# Changing a minibinder against an Acinetobacter DUF4376 protein

The target is a DUF4376 domain-containing protein from the Acinetobacter calcoaceticus/baumannii complex.

Target sequence, possibly one domain of the protein: MISTENANFIVNGHGQLITQLSGGAEFISAHLSEGQFLTTKPKPDALSYWDFKLEDWLLAPQRPDAYSNFDFISKRWIDSRSLEEVKAQKWNEIKQMRDIREFGGFEYGGNWFDSDIKSQSRIATAAMLGVNVEWTLKDNSTINLNPDQLIELRTALANHINNTHELGRIARAKIAEASTKEEVDTVALV

Starting binder sequence: MIEEARKFLDEIADDFREIAGDGEDLEPALKKILKFMLSLFAFRNDVPDEEFQEMLKIFGLDDD

Computed backbone of the complex, before any changes:
């Protein structure tokens, strides 16, 4: 039913909005193509589709993520990414988690030590110089370390780095082997 | 990769000098630290051993 006082909404057979217009009845009728339908019921600002049985606008379900598109045929959100795009995004996420773990500290002798790049360099330097040092821990308390403990600390750091990057390589291989988006989603750094 | 590695090693050298000081007598220790840190850099970037050996030559760290 055409209204000259209110906006007219033209939808396709799936209830998807094609256009919204106002004007005289002849103007509006000229814009209806075969397979298109008219309603004057106000459309919500949120994403919605026309339901022909209810003769009303229905809201799409809440958007589940930033990369899905709403499919007006199935009335479902569809992940628009290719498998390759999902794999690349997952690897970037894994790399970020790997960096956080490598640089986020490690345990030696019941204490937590910093492992940012500067700390890695300072551990290597202190172990090389072979002197007694007062070392600032991750929580900003201090302990005394002798040369033998500094060598052990450097070994613990090396193991922490090696273990962290090995987990990353394992995760990368699992991503490469995955044949579905669901399989990619299961990959974690662990 | 060479440019990134050079920047990385420059920062390590600056940090070493801040901690241990400057001097000709410290150059052997600095080279050992730089070689070690470069090996960690190569390991983190999955650099093959042959390419790592070339990096050592480029930075003058292929001795001992």
């Amino acid at each position: 039913m055409i209204s000259t006082e209110n906006a007219n909404f033209i939808v396709n057979g799936h209830g998807q909005l094609i256009t919204q217009l106002s004007g005289g009845a002849e103007f509006i009728s000229a814009h209806l193509s075969e397979g298109q339908f008219l309603t004057t019921k106000p459309k919500p600002d949120a994403l919605s589709y026309w339901d022909f049985k209810l003769e009303d606008w229905l809201l799409a379900p809440q958007r589940p993520d930033a990369y899905s598109n709403f499919d007006f045929i199935s009335k479902r959100w569809i992940d628009s990414r290719s498998l390759e795009e999902v794999k690349a995004q997952k690897w970037n996420e894994i790399k970020q988690m790997r960096d956080i773990r490598e640089f986020g500290g490690f345990e030696y002798g019941g204490n937590w030590f910093d492992s940012d790049i500067k700390s890695q360099s300072r551990i290597a330097t202190a172990a090389m110089l072979g002197v007694n040092v007062e070392w600032t821990l991750k929580d900003n308390s201090t302990i005394n370390l002798n040369p033998d403990q500094l060598i052990e600390l450097r070994t613990a750091l090396a193991n922490h780095i090696n273990n962290t990057h090995e987990l990353g390589r394992i995760a990368r291989a699992k991503i490469a082997e995955a044949s579905t988006k669901e399989e990619v989603d299961t990959v974690a750094l662990v | 990769m060479i440019e990134e590695a050079r920047k990385f090693l420059d920062e390590i050298a600056d940090d070493f000098r801040e901690i241990a000081g400057d001097g000709e007598d410290l150059e052997p220790a600095l080279k050992k630290i730089l070689k070690f840190m470069l090996s960690l850099f190569a390991f983190r970037n999955d650099v093959p051993d042959e390419e790592f050996q070339e990096m050592l030559k480029i930075f003058g760290l292929d001795d001992d």

All structures here are computed, so every effect on binding is a prediction rather than a measurement.

Round 1. The first change is F36K, in the binder's second helix. The starting design has no reliable placement on the target, so F36 has no contacts to name. Predicted affinity falls, and the starting design remains the parent sequence. The variant has no reliable placement either, though trading an aromatic ring for a charge may remove useful hydrophobic surface.

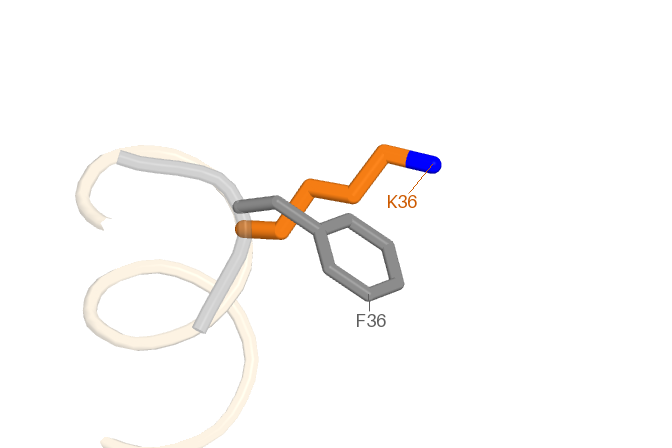
F36K, with the old binder laid onto the new pose and no target residue close enough to draw; close-ups show old side chains in gray, new ones in orange and target residues in blue. In every panel, a dashed line is a polar contact in that particular model; some don't hold up in repeat predictions, and the text doesn't count them.

Round 2. K32G+L40F removes one side chain from the second helix and enlarges another, neither with known contacts. Predicted affinity stays about level. The binder still has no settled position, and the pair is set aside.

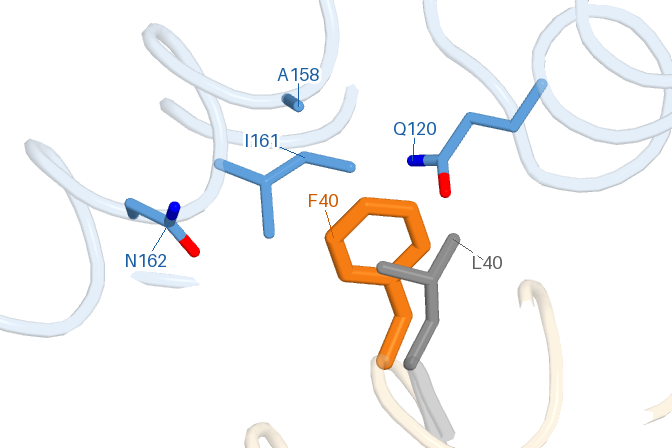
L40F with target residues Q120, A158, I161 and N162.

Round 3. I12S+D15H moves to the first helix, replacing a hydrophobic residue and an acid that have no established partners. The pair makes little difference to predicted affinity and is dropped. No convincing interface appears.

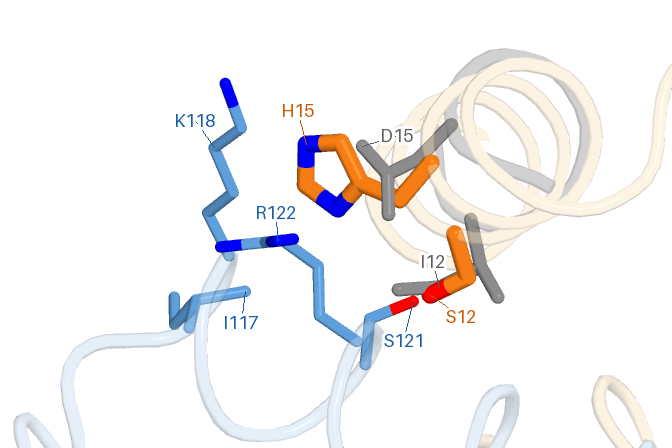
I12S+D15H with target residues I117, K118, S121 and R122.

Round 4. F8L+I33N shrinks an aromatic residue in the first helix and puts a polar amide in the second, again at positions with no assigned contacts. Predicted affinity hardly moves. The binding mode remains uncertain, and the parent sequence stays.

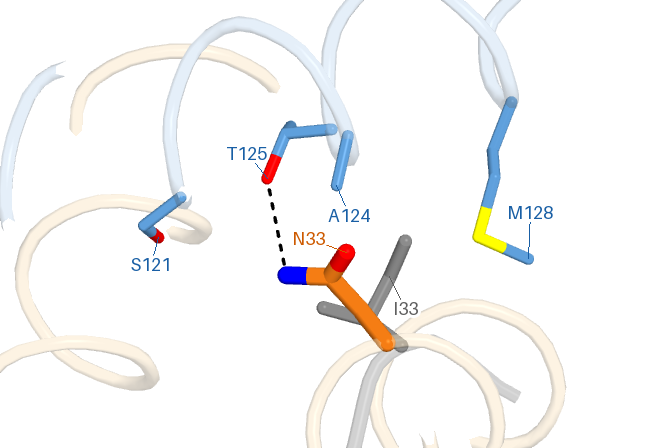
I33N with target residues S121, A124, T125 and M128.

Round 5. I19Q replaces a first-helix isoleucine, whose contacts are unknown, with glutamine. The result is essentially unchanged predicted affinity. The neutral polar side chain does not settle the binder onto the target and is not kept.

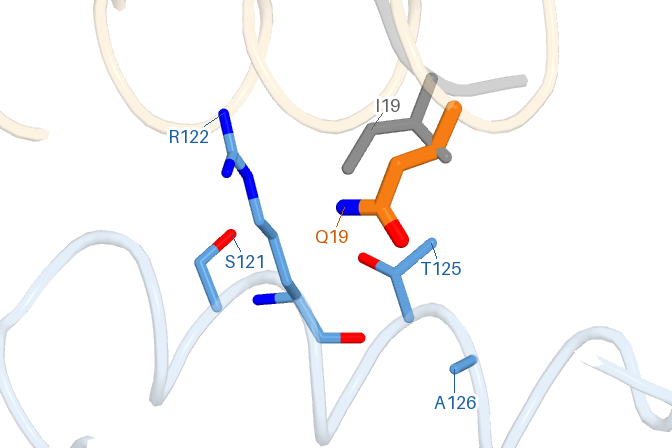
I19Q with target residues S121, R122, T125 and A126.

Round 6. I19K puts a positive charge in place of the same isoleucine. Predicted affinity holds steady, and lysine is passed over too. With no trustworthy pose, neither substitution reveals much about what this position needs.

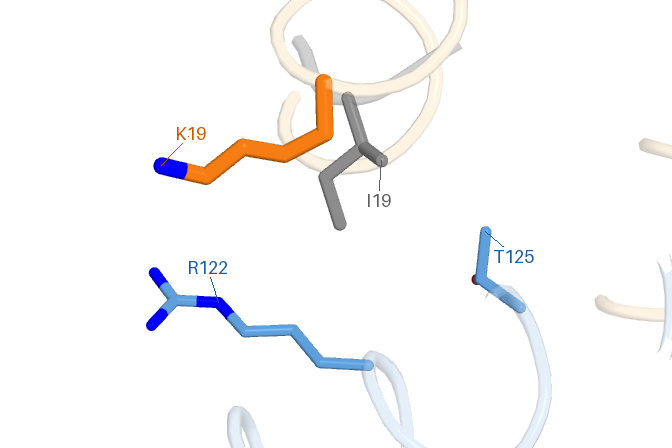
I19K with target residues R122 and T125.

Round 7. I33V trims a single carbon from a second-helix residue that has no defined contacts so far. Predicted affinity rises sharply, and this becomes the parent sequence. The binder now has a credible pose, with V33 against the target's A124 and M128. Valine may fit where isoleucine is a little too long, while keeping the hydrophobic character that asparagine lacked in round 4.

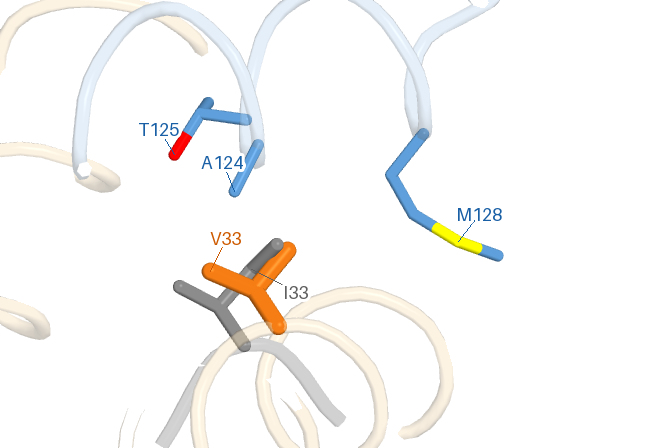
I33V with target residues A124, T125 and M128.

Round 8. D15T+F36D alters both helices. Binder D15 forms a salt bridge with target K118 and both touches and hydrogen bonds to S121, while binder F36 lies against target A124, R154 and A158. Predicted affinity comes out about the same, so the parent sequence stands. T15 rests on target S121 and R122, D36 pairs with target R154, and binder D46 loses its salt bridge to target R172. The new charge pair may offset what is lost, but the individual effects cannot be separated.

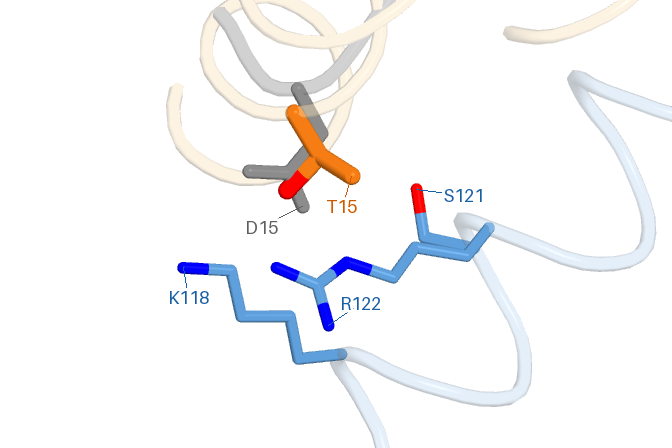
D15T with target residues K118, S121 and R122.

Round 9. I12V+F16L shortens two hydrophobic residues in the first helix. I12 only grazes the target's S121, and F16 sits on its T125. Predicted affinity falls steeply, and the pair is discarded. The binder no longer docks reliably. Smaller side chains could leave gaps at the interface or between the binder's helices, and either change might be responsible.

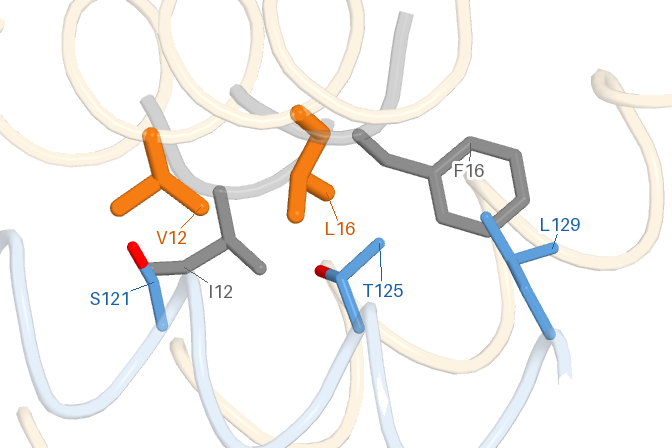
I12V+F16L with target residues S121, T125 and L129.

Round 10. M37Y replaces a second-helix methionine that nestles against target Q120, S121 and A124. A large fall in predicted affinity follows, and M37 stays. The variant has no dependable pose. Methionine can bend to follow the target helix, whereas tyrosine's broad, rigid ring probably cannot fit the same space.

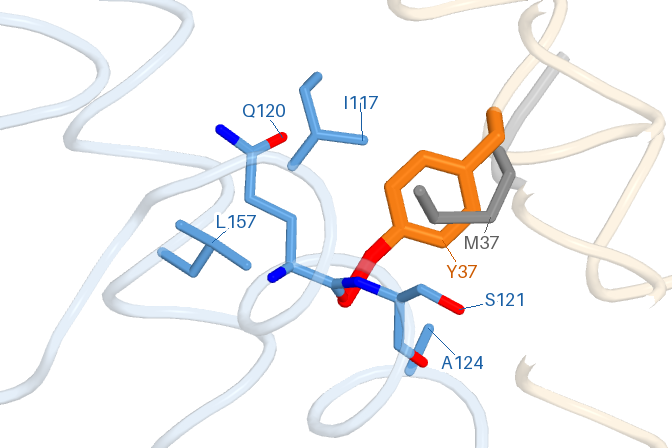
M37Y with target residues I117, Q120, S121, A124 and L157.

Round 11. I12S returns, this time alone and with V33 in place, at a residue that just brushes target S121. Predicted affinity falls, and the change is rejected. Serine makes the same faint contact, but binder M37 loses touch with target A124. This suggests that I12 supports the packing of other binder residues, a role that could have gone unseen without a settled pose in round 3.

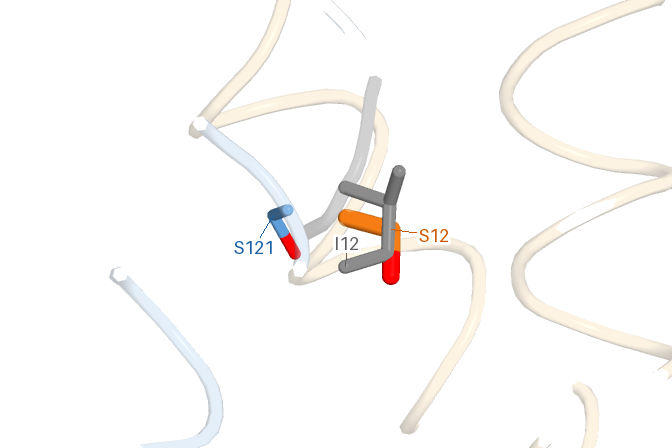
I12S with target residue S121.

Round 12. F36M+M37N changes neighbors in the second helix, which cover the target's A124, R154 and A158 and its Q120, S121 and A124, respectively. Predicted affinity drops a long way, leaving the parent sequence in place. No reliable pose survives. Short, polar asparagine may be a poor substitute for methionine's packing, although the loss of the F36 ring could also contribute.

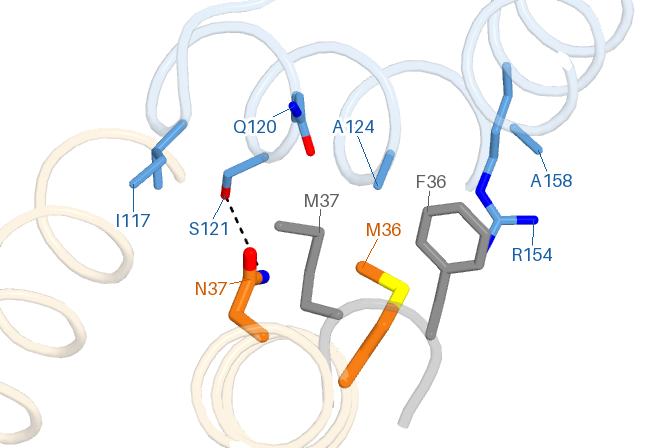
F36M+M37N with target residues I117, Q120, S121, A124, R154 and A158.

Round 13. I19Q+D46E revisits the first helix and lengthens an acid in the loop after the second. I19 leans on target R122 and T125, and D46 forms salt bridges with target R169 and R172. Predicted affinity rises by a wide margin, and both changes enter the parent sequence. Q19 keeps the old packing and adds a hydrogen bond to the backbone of R122. E46 keeps the salt bridges and also packs against R169, while binder D15 gives up its salt bridge to target K118 and hydrogen bond to S121. The amide and the longer reach could each help. I19Q alone was neutral in round 5, but that parent lacked a stable pose, so the credit stays with the pair.

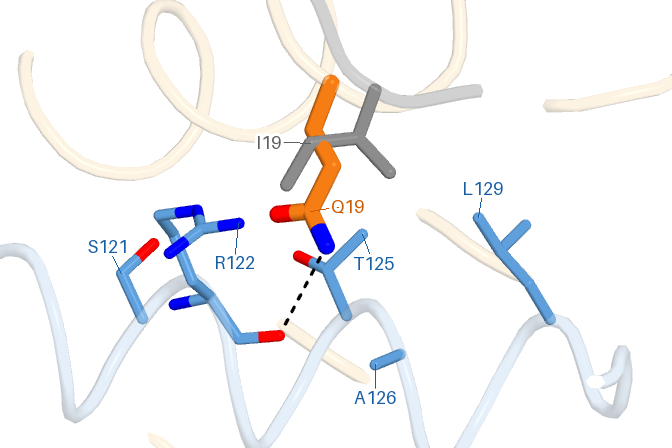
I19Q with target residues S121, R122, T125, A126 and L129.

Round 14. A29I enlarges a second-helix residue that makes only glancing contact with target M128. Predicted affinity falls, so alanine is retained. I29 does pack on target M128 and L129, and binder F8 and I12 gain contacts around target K118. However, binder D15 loses contact with K118, binder E18 loses its salt bridge to it, and Q19 loses its backbone hydrogen bond. The added bulk seems to shift the first helix, costing more than the new packing returns.

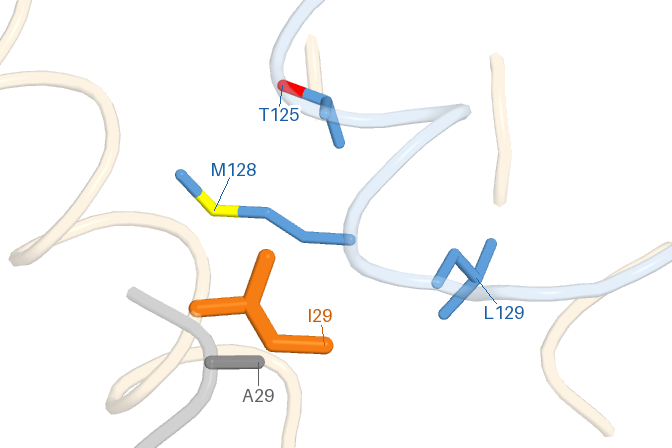
A29I with target residues T125, M128 and L129.

Round 15. R44M+E46R removes one charge and reverses another. Binder R44, late in the second helix, packs on target E102 and H165, forms a salt bridge with E102 and hydrogen bonds to Q120. Binder E46 pairs with target R169 and R172. Predicted affinity falls heavily, and neither change is kept. The binder's placement becomes uncertain. Methionine cannot replace arginine's polar bonds, and R46 would face positive charges, so both changes are plausible causes.

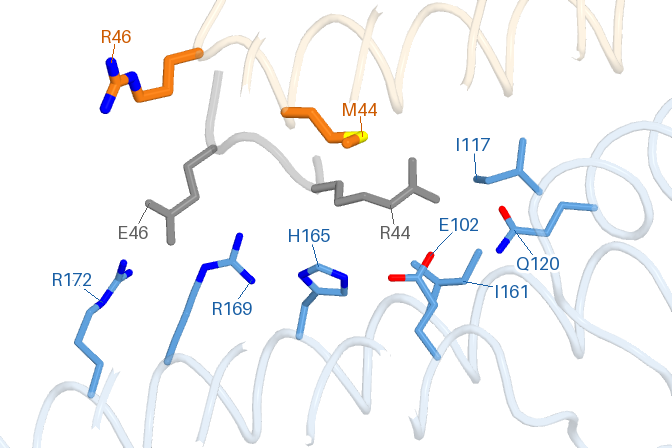
R44M+E46R, laid onto the earlier design's pose, with target residues E102, I117, Q120, I161, H165, R169 and R172.

Round 16. A29Y+F43W puts large rings at two second-helix positions. A29 lightly touches target M128, while F43 lies on target I161, N162 and H165 and makes a backbone hydrogen bond with R169. The pair brings a steep fall in predicted affinity and is abandoned. Y29 packs on M128, and W43 on N162, H165 and R169, but the binder's E18 and E46 lose their salt bridges to target K118 and R169, respectively. Crowding is a likely explanation, consistent with round 14, though either ring could be the source.

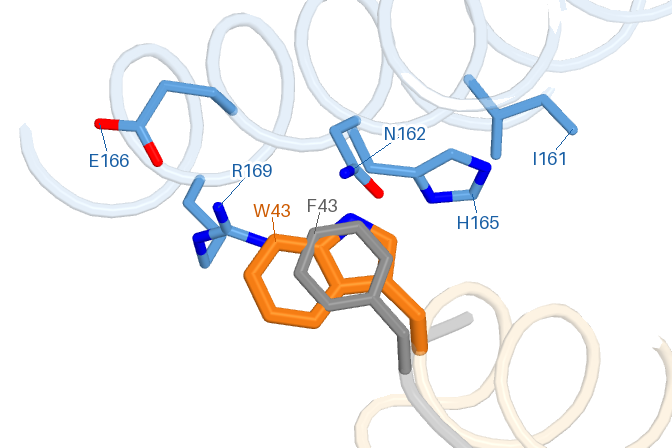
F43W with target residues I161, N162, H165, E166 and R169.

Round 17. F43L puts a smaller, nonaromatic side chain where phenylalanine meets target I161, N162, H165 and R169. Predicted affinity rises, and L43 joins the parent sequence. Leucine keeps only the N162 and H165 contacts, and binder F36 gains packing on target A158. Binder D15 loses contact with target K118, and E46 loses its salt bridge to R169. The contacts alone do not explain the gain, but less bulk may let the second helix seat more comfortably.

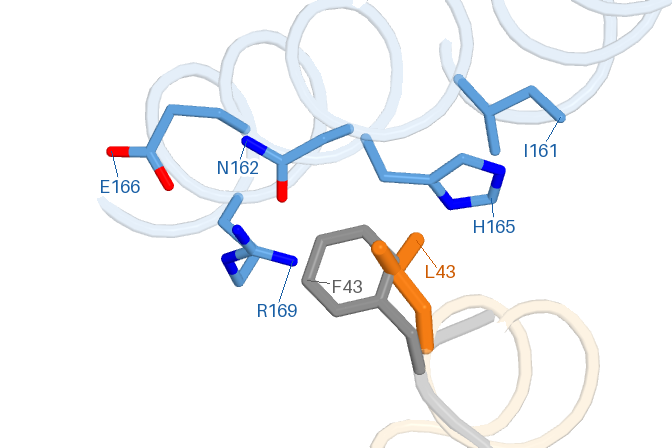
F43L with target residues I161, N162, H165, E166 and R169.

Round 18. L40F+R44M changes residues one turn apart in the second helix. L40 rests on target I161, and R44 engages target E102, Q120 and H165. Predicted affinity falls sharply, and the parent sequence is unchanged. As in round 15, a variant carrying R44M has no credible pose. That points toward the arginine's polar bonds, but R44M is never tested alone, and F40 could also crowd I161.

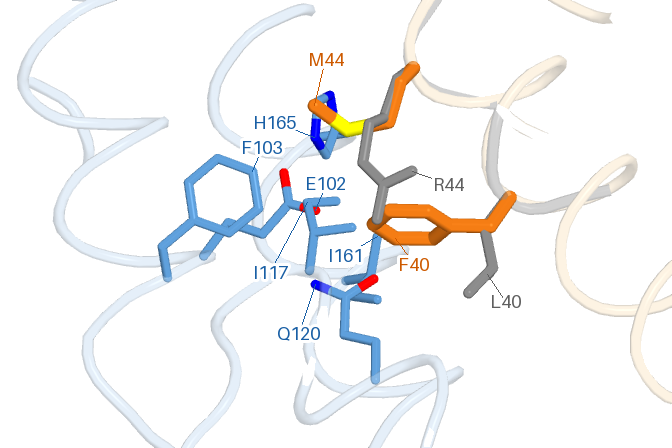
L40F+R44M, laid onto the earlier design's pose, with target residues E102, F103, I117, Q120, I161 and H165.

The best design overall comes from round 17 and carries I19Q+I33V+F43L+D46E. It has a confidently modeled interface and far higher predicted affinity than the starting design.

Final binder sequence: MIEEARKFLDEIADDFREQAGDGEDLEPALKKVLKFMLSLFALRNEVPDEEFQEMLKIFGLDDD

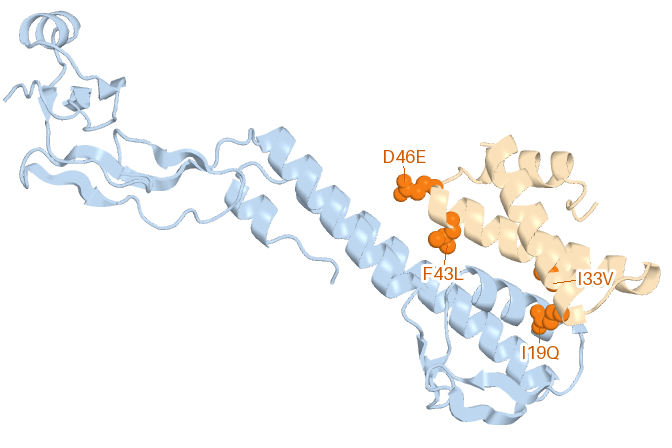
The whole final complex, with the target in pale blue, the binder in pale orange and side chains that differ from the start as orange spheres.

The predictions favor a binder that lays modestly sized hydrophobic side chains along the target's helices. In the binder's second helix, V33 meets target A124, T125 and M128, M37 follows Q120, S121 and A124, L40 covers I161, and L43 sits on N162 and H165. The clearest preferences are valine over isoleucine at 33, methionine over tyrosine at 37 and leucine over phenylalanine at 43. Binder K32 adds packing on target M128. Binder F36 spans target A124, R154 and A158, although an aspartate paired with R154 is tolerated alongside D15T.

From the first helix, F16 and A20 rest on target T125 and L129, respectively, and a hydrophobic residue at 12 appears to support the interface indirectly. The favored polar contacts are a glutamine at 19 that reaches the backbone of target R122, an arginine at 44 for target E102 and Q120, and a glutamate at 46 for target R172. The evidence for these, and for F16, comes from paired changes.

The predictions argue against extra bulk at binder positions 29 and 37 and against serine at 12. Less certainly, they discourage tryptophan at 43, asparagine at 37, losing the charge at 44 and reversing it at 46. An added contact is favored only when the rest of the interface can accommodate it.